# Redesigning a minibinder against Otolin-1

The target is Otolin-1, with the sequence: MAIYSWIRTPTVSISGVKGKVGPTGKLGQRGDRGPGGKRGPGGESGDGGLPVCRCGSLVPKAAFSVGITSSYPAEKEPIKFNKVLFNEGGHYNPETGKFICAYPGIYYFSYDITLANKHLAIGLVQNGQYRIKTFDANTGNHDVASGSLVMFLNPEDEVWLEIFFKDQNGLFADAGWSDSLFSGFLIYADTNYLDSLAEDYA

The starting minibinder is: MSAFEISERMGKRMAKEIKRQGIPMTAIEFIEALGNAGMYELAYKEAKMLKADYEKEGYEEEAKEAQEVIEKYKKKIEAQQ

Predicted starting complex, target first:
Amino acid sequence: MAIYSWIRTPTVSISGVKGKVGPTGKLGQRGDRGPGGKRGPGGESGDGGLPVCRCGSLVPKAAFSVGITSSYPAEKEPIKFNKVLFNEGGHYNPETGKFICAYPGIYYFSYDITLANKHLAIGLVQNGQYRIKTFDANTGNHDVASGSLVMFLNPEDEVWLEIFFKDQNGLFADAGWSDSLFSGFLIYADTNYLDSLAEDYA
Amino acid sequence: MSAFEISERMGKRMAKEIKRQGIPMTAIEFIEALGNAGMYELAYKEAKMLKADYEKEGYEEEAKEAQEVIEKYKKKIEAQQ
């Protein structure tokens, strides 16, 4: 079963509609995919494809998935996920609990936090600012609080998870694969990311 | 939970969040993001389904593009063995 069937048609190239919608452009071509769609692969060898040298000399990768082995972390500081399952490029620091952005681009972050015995007030923080704040009441059973966000990061941006209310730190860590989990990865680092970041009027 | 099942869960959540936030992204771009995160089997599976959909709808050039992505991740999976 497809994960994202809503984006599997060529019409998703709406993001490629680069403002210039001439009468014959987007609408005039009604059955046509337009310039935002994929150009035929008939480009010249070397002409139709950028040399991989830019991508090859700088191939941005950033991905991590980290767990935690101790319950009830302290409030109002980064939660230190010490069980490293995957940390491509080393951008997550288990000692500080922070992901540090090296490559500007669009990132995906998610967390699945098992809570027990106490309530959980947890948030996803970017540069000291909460992007997601959730409060989950403990009902006496193992519950999972989860959140996710796609966001653009600049170099040196910091992202972490944090408990934001005293004593509402009900994160429960258990041995095995059902441990609380924090994950993130680079979705898209545009090879023209300098243009995207420096674009004054785009 | 197997590595593939973890990947599938993460991929579903990512697609849902992309849609909720209105992030413009093509199907190929999404599949490449899965692959860049190391989820080669998932990227391969999704590319095969994408190609089948393009063929069903008569998008032959797009189906060829999806085939290239299929071959790319097939090779990456084989390189891990």
């Amino acid at each position: 079963m497809a994960i994202y069937s809503w984006i599997r048609t060529p019409t998703v190239s709406i993001s490629g509609v680069k403002g210039k919608v001439g009468p014959t452009g987007k609408l005039g071509q009604r059955g046509d995919r337009g310039p935002g769609g994929k150009r035929g692969p008939g480009g010249e060898s070397g002409d139709g494809g950028l040399p991989v040298c830019r991508c090859g000399s700088l191939v941005p990768k950033a991905a991590f998935s980290v767990g935690i082995t101790s319950s009830y972390p302290a409030e109002k500081e980064p939660i230190k996920f010490n069980k490293v399952l995957f940390n491509e490029g080393g951008h997550y620091n288990p000692e500080t609990g922070k992901f540090i952005c090296a490559y500007p681009g669009i990132y995906y972050f998610s967390y699945d936090i098992t809570l027990a015995n106490k309530h959980l007030a947890i948030g996803l923080v970017q540069n000291g600012q909460y992007r997601i704040k959730t409060f989950d009441a403990n009902t006496g059973n193992h519950d999972v609080a989860s959140g996710s966000l796609v966001m653009f990061l600049n170099p040196e941006d910091e992202v972490w998870l944090e408990i934001f209310f005293k004593d509402q730190n009900g994160l429960f860590a258990d041995a095995g694969w059902s441990d609380s989990l924090f994950s993130g990865f680079l979705i898209y680092a545009d090879t023209n990311y300098l243009d995207s970041l420096a674009e004054d009027y785009a | 939970m197997s590595a593939f099942e973890i990947s599938e869960r993460m991929g579903k959540r990512m697609a849902k969040e992309i849609k909720r936030q209105g992030i413009p992204m093509t199907a190929i771009e999404f599949i490449e993001a899965l692959g860049n995160a190391g989820m080669y089997e998932l990227a391969y599976k999704e590319a095969k389904m994408l190609k089948a959909d393009y063929e069903k709808e008569g998008y032959e050039e797009e189906a060829k593009e999806a085939q290239e992505v299929i071959e790319k991740y097939k090779k990456k999976i084989e390189a891990q063995q």

All structures here are computer models, and every effect on binding is predicted from them rather than measured.

## 1. Positions 24 and 53

The first candidate changes the binder's proline 24 to glutamate, in a loop, and aspartate 53 to glutamate, in helix 3. The starting design, our parent, has no reliable placement on the target, so neither residue has assignable contacts.

Under these substitutions, the predicted affinity hardly moves, and the parent stays. The binder still finds no definite site, so contacts tell us nothing about the freer loop or the longer acid.

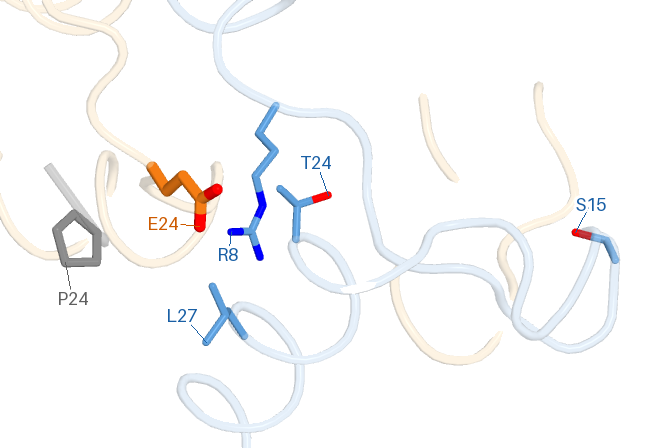
Proline 24 to glutamate beside target Arg8, Ser15, Thr24 and Leu27, with the old side chain gray, the new one orange and target residues blue. The close-ups each come from a single predicted structure, whose polar contacts are dashed; the text follows the consensus of the predictions, so the two can differ.

## 2. Positions 19 and 50

Next come lysine 19 to isoleucine, in binder helix 1, and leucine 50 to tryptophan, in helix 3. Neither has a dependable partner in the parent.

With this pair, the binder is predicted to bind less avidly, and both substitutions are dropped. Its placement remains uncertain. Added hydrophobic surface generally pays only where it can be buried, and nothing here shows that happening.

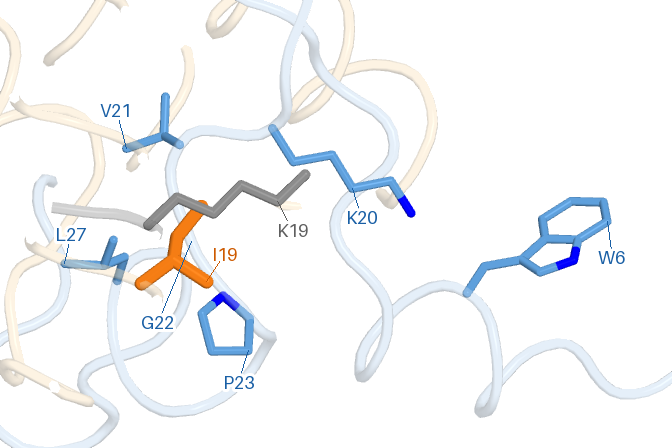
Lysine 19 to isoleucine, with target Trp6, Lys20, Val21 and Pro23.

## 3. Positions 11 and 50

This candidate takes glycine 11 to aspartate, in binder helix 1, and leucine 50 to valine, in helix 3, again with no contacts to go on.

The variant's predicted affinity decreases, so the parent is kept. No trustworthy interface emerges to explain the loss. Aspartate puts a charge where there was no side chain, and valine suits a helix less well than leucine; either might matter.

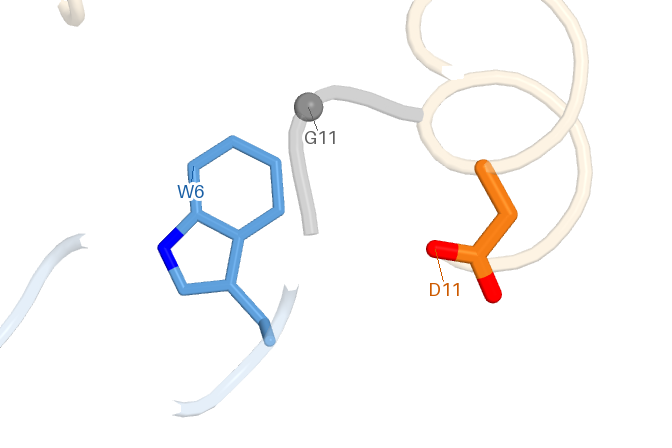
Glycine 11 to aspartate near target Trp6, with the old binder superposed on the new pose.

## 4. Positions 13 and 37

The substitutions are arginine 13 to phenylalanine, in binder helix 1, and alanine 37 to isoleucine, in helix 2. What the old residues touch cannot be read from this parent.

Under these changes, the computed affinity moves downward, and neither is retained. Both make the binder more hydrophobic, but it still has no convincing binding mode, which leaves the cause open.

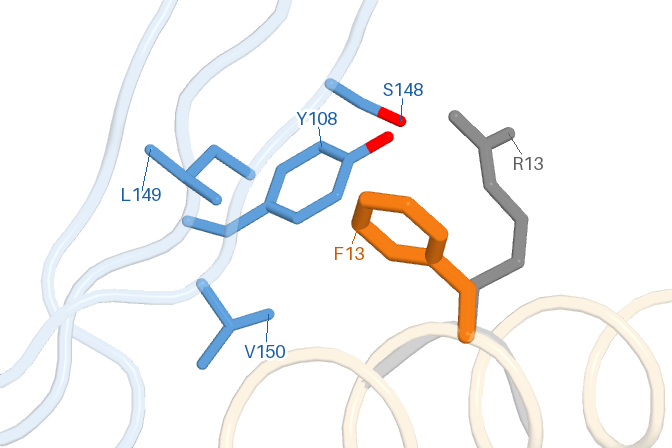
Arginine 13 to phenylalanine with target Tyr108, Ser148, Leu149 and Val150, the old binder superposed on the new pose.

## 5. Positions 24 and 42

Here we have proline 24 to aspartate, in the binder's loop, and leucine 42 to phenylalanine, in helix 3. Neither original residue has an established contact.

With these substitutions, the binder may well bind much as before, by prediction, and the parent stands. The complex remains ill defined. As in the first candidate, a pair that includes an acid at position 24 makes little difference.

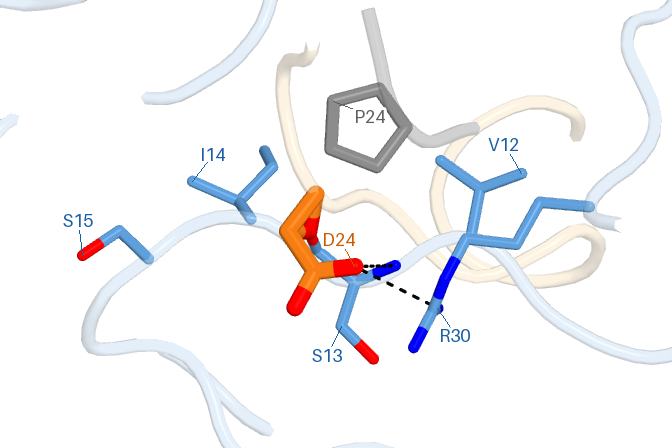
Proline 24 to aspartate, with target Val12, Ser13, Ile14, Ser15 and Arg30.

## 6. Positions 33 and 62

This candidate changes alanine 33 to valine, in binder helix 2, and glutamate 62 to lysine, in helix 4. The parent offers no firm contacts for either.

The variant's predicted affinity increases, and it becomes the parent. The binder now has a credible placement, with its Val33 grazing target Leu186 and Ile187, while its Lys62 makes no consistent contact. A larger aliphatic group against a hydrophobic strand is the likelier explanation, although the charge reversal could contribute indirectly.

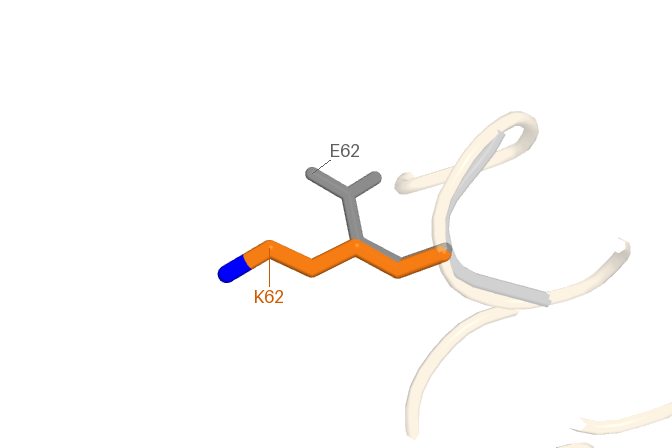
Glutamate 62 to lysine, with the old binder superposed on the new pose and no target residue near enough to draw.

## 7. Positions 9 and 13

Both substitutions lie in binder helix 1: arginine 9 to valine and arginine 13 to lysine. In the parent, Arg9 just reaches target Asp112, while Arg13 forms a salt bridge with that aspartate and a hydrogen bond to the backbone of target Gly147.

Under this pair, the predicted affinity falls sharply, and the parent stays. The binder loses its defined position. Lysine keeps the charge but lacks the reach and spread of hydrogen-bond donors that arginine offers, which may matter here; removing the charge at position 9 could add to the cost.

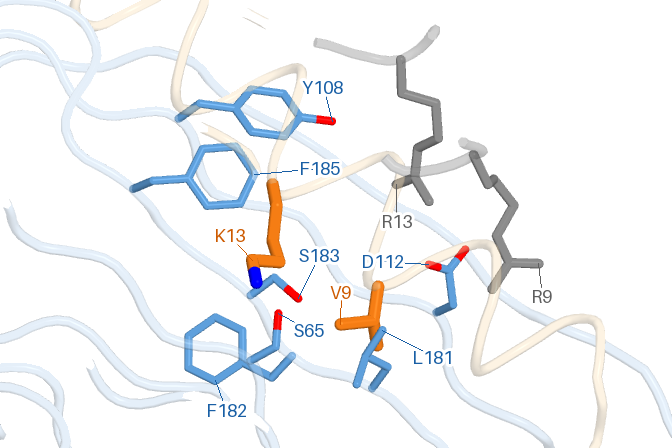
Arginine 9 to valine and arginine 13 to lysine, overlaid on the parent's pose, with target Ser65, Tyr108, Asp112, Leu181 and Phe185.

## 8. Positions 14 and 49

Now methionine 14 goes to leucine, in binder helix 1, and methionine 49 to lysine, in helix 3. The parent's Met14 rests against target Tyr108 and Phe185. Its Met49 lies against target Ala2 and Tyr4, with a backbone hydrogen bond to the latter.

With these changes, the binder is expected to bind far less avidly, and both are discarded. No reliable placement survives. Branched leucine may fit the aromatic rings less well than flexible methionine, or lysine may bring charge into a largely nonpolar contact.

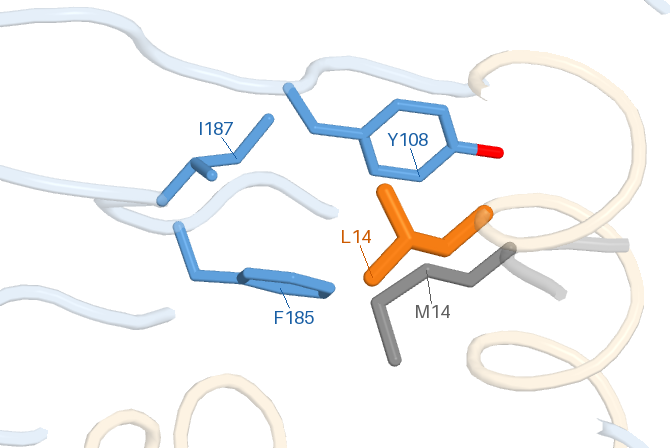
Methionine 14 to leucine, with target Tyr108, Phe185 and Ile187.

## 9. Positions 24 and 25

The binder's loop receives proline 24 to glutamate and methionine 25 to threonine. In the parent, Pro24 makes a backbone hydrogen bond to target Tyr188, and Met25 leans on target Ile7 and Tyr188.

The variant's computed affinity decreases greatly, so the parent is kept. Its contacts can no longer be assigned. Short, polar threonine probably cannot replace methionine's packing, though a cost from losing proline's rigidity cannot be excluded from this pair.

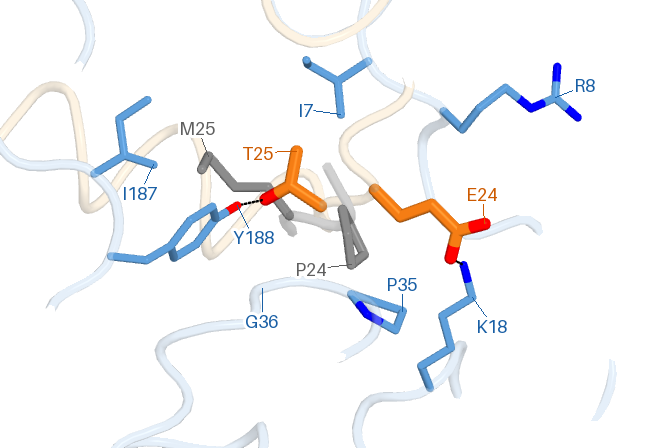
Proline 24 to glutamate and methionine 25 to threonine, with target residues including Ile7, Arg8, Ile187 and Tyr188.

## 10. Positions 6 and 21

This candidate takes isoleucine 6 to methionine and glutamine 21 to arginine, toward opposite ends of binder helix 1. The old side chains only brush target Leu181 and Val150, respectively.

Under these substitutions, the modelled affinity drops steeply, and neither is carried forward. The docking becomes uncertain. Such light contacts do not explain so large a loss, although a long, charged arginine might sit poorly beside the target's valine.

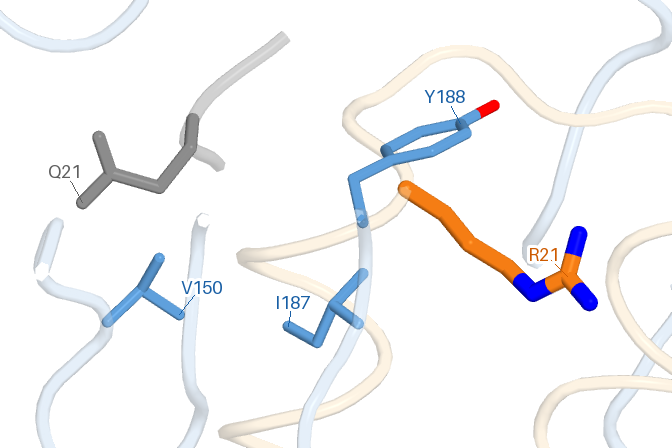
Glutamine 21 to arginine, overlaid on the parent's pose, with target Val150, Ile187 and Tyr188.

## 11. Positions 13 and 16

Next are arginine 13 to leucine and lysine 16 to leucine, both in binder helix 1. The parent's Arg13 engages target Asp112 and the Gly147 backbone, while its Lys16 lies against target Trp6.

With both leucines, the binder is predicted to bind much less avidly, and the parent stands. There is no longer a dependable interface. Leucine's side chain can form neither a salt bridge nor a hydrogen bond, so I suspect position 13, as in candidate 7, although neither candidate isolates it.

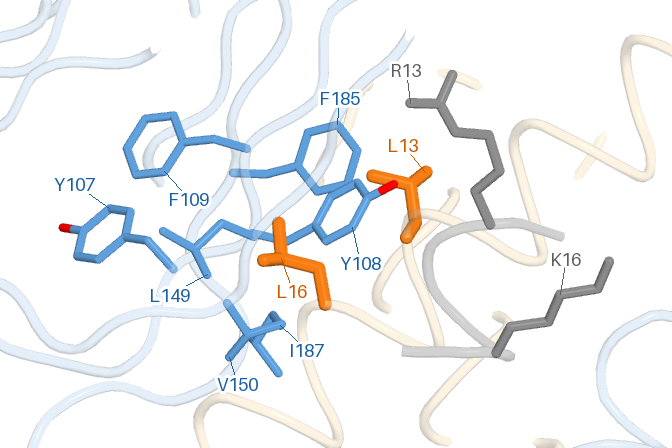
Arginine 13 to leucine and lysine 16 to leucine, overlaid on the parent's pose, with target Tyr108, Leu149, Val150, Phe185 and Ile187.

## 12. Positions 6 and 24

The substitutions are isoleucine 6 to arginine, in binder helix 1, and proline 24 to glutamate, in the loop. The parent's Ile6 skims target Leu181, and its Pro24 has the backbone hydrogen bond to target Tyr188.

The variant's predicted affinity increases, making it the new parent. Binder Arg6 still only skims Leu181, but binder Glu24 now lies against target Arg8 and Pro10, and binder Met25 gains a main-chain to main-chain hydrogen bond with that arginine.

Removing proline may let the loop adapt to this target segment. The same glutamate appeared without benefit in candidates 1 and 9, so context matters. Threonine 25 now looks the likelier liability in candidate 9, although Arg6 could be contributing here.

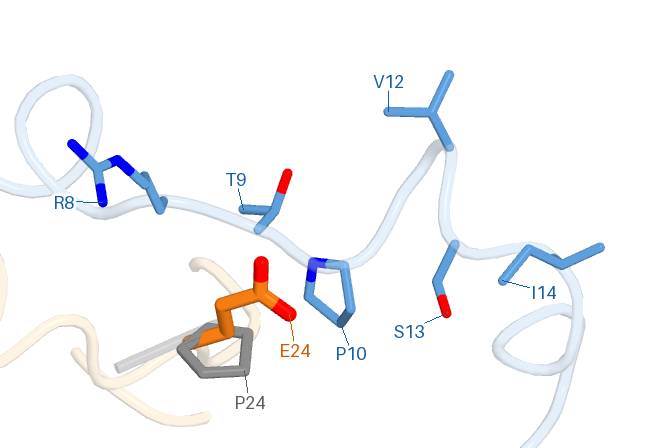
Proline 24 to glutamate, with target Arg8, Thr9, Pro10, Val12, Ser13 and Ile14.

## 13. Positions 11 and 23

Here glycine 11 goes to alanine, in binder helix 1, and isoleucine 23 to valine, in the loop. The parent's Gly11 scarcely meets target Ile3, and its Ile23 has glancing contacts with target Arg8, Ile106 and Val150.

Under this pair, the predicted affinity moves strongly upward, and the candidate becomes the parent. The binder shifts, seating Ala11 against target Ile3 and Val23 against target Tyr188. Its Met10 now meets target Phe86, its Arg13 adds a hydrogen bond to the target's Tyr111 backbone, and its Glu17 gains one to target Ser148. Packing is lost between binder Ala15 and target Trp6, and between binder Glu17 and target Val150.

Alanine plausibly steadies the helix and offers a small nonpolar surface, unlike the aspartate of candidate 3, while the shorter valine may let the loop settle. Their contributions cannot be separated.

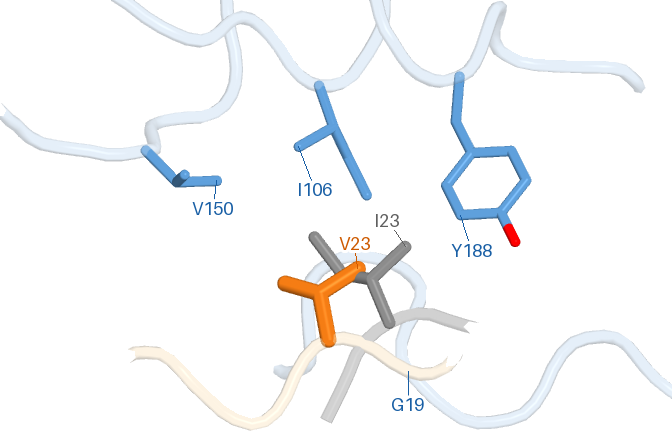
Isoleucine 23 to valine, with target Gly19, Ile106, Val150 and Tyr188.

## 14. Positions 13 and 29

This candidate changes arginine 13 to tyrosine, in binder helix 1, and glutamate 29 to glycine, in helix 2. The parent's Arg13 pairs with target Asp112 and hydrogen-bonds to the target backbone at Tyr111 and Gly147. Its Glu29 both lies against and hydrogen-bonds to target Tyr188.

With these substitutions, the binder is expected to bind far less avidly, so the parent stays. The variant cannot be placed with assurance. Tyrosine cannot supply the salt bridge, and glycine removes a contacting side chain while perhaps loosening the helix; either could account for the loss.

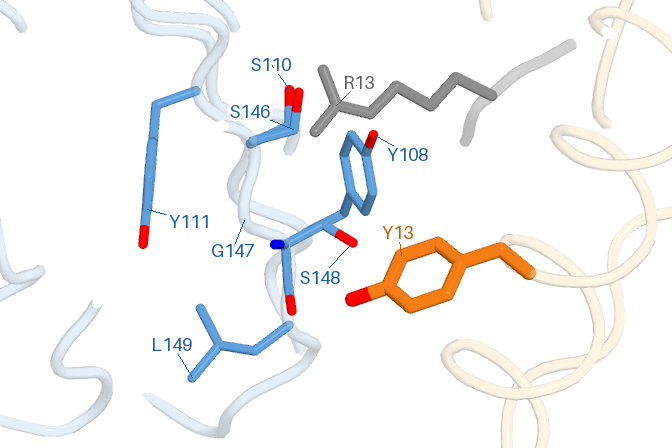
Arginine 13 to tyrosine, overlaid on the parent's pose, with target Tyr108, Ser110, Tyr111, Gly147 and Ser148.

## 15. Positions 10 and 25

The substitutions are methionine 10 to asparagine, in binder helix 1, and methionine 25 to leucine, in the loop. The parent's Met10 sits against target Ser65 and Phe86, and its Met25 against target Ile187 and Tyr188.

The variant's predicted affinity decreases sharply, and the parent is retained. The binding mode is again unresolved. Asparagine is probably too short and polar to cover the phenylalanine, and leucine may lack methionine's reach, but the pair does not tell us which matters more.

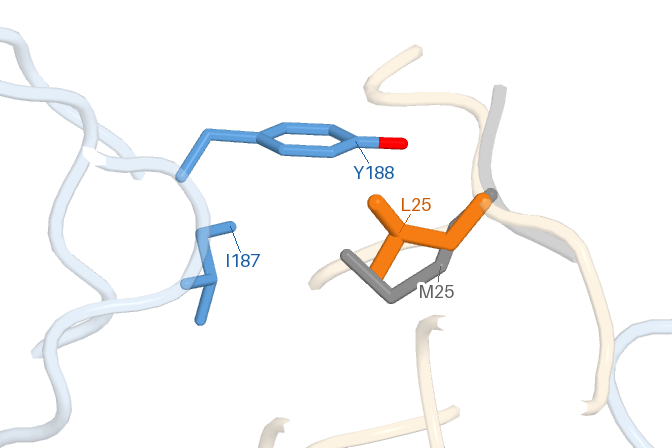
Methionine 25 to leucine, overlaid on the parent's pose, with target Ile187 and Tyr188.

## The resulting design and what Otolin-1 favors

The best design is candidate 13, with a confidently modelled interface and far better predicted binding than the start. It carries isoleucine 6 to arginine, glycine 11 to alanine, isoleucine 23 to valine, proline 24 to glutamate, alanine 33 to valine and glutamate 62 to lysine.

Its sequence is: MSAFERSERMAKRMAKEIKRQGVEMTAIEFIEVLGNAGMYELAYKEAKMLKADYEKEGYEEKAKEAQEVIEKYKKKIEAQQ

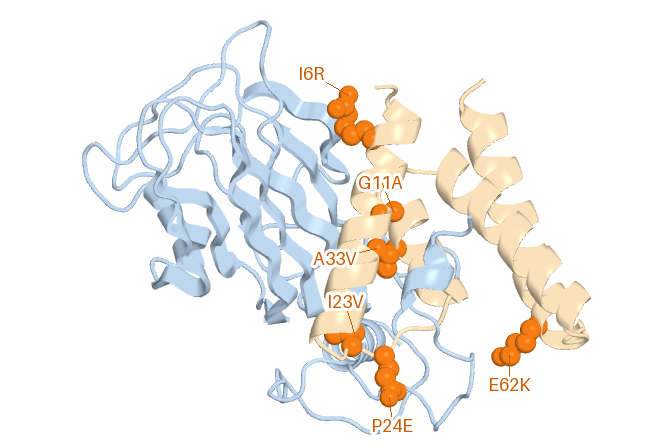
The final complex, with the target pale blue, the binder pale orange and side chains that differ from the start as orange spheres.

The predictions favor a polar anchor flanked by nonpolar packing. The anchor is an arginine at binder position 13, reaching target Asp112 and the Tyr111 and Gly147 backbone, supported by binder glutamates at 17 and 29 that hydrogen-bond to target Ser148 and Tyr188. Flexible methionines at binder positions 10, 14 and 25 cover the target's aromatic Phe86, Tyr108, Phe185 and Tyr188, with compact valines at 23 and 33 alongside. The target's N-terminal segment is held by binder Ala11, Phe30 and Leu42 on Ile3, binder Met49 on Met1 and Ala2, and binder Lys16 and Lys19 on Trp6.

Because every substitution came paired, advice on single positions remains an inference. The predictions disfavor replacing the binder's Arg13, even with lysine, exchanging its interface methionines for branched or polar residues, and removing the side chain at 29. They favor small nonpolar adjustments at 11, 23 and 33, and a loop free of proline at 24 once the binder is seated, over simply adding hydrophobic bulk.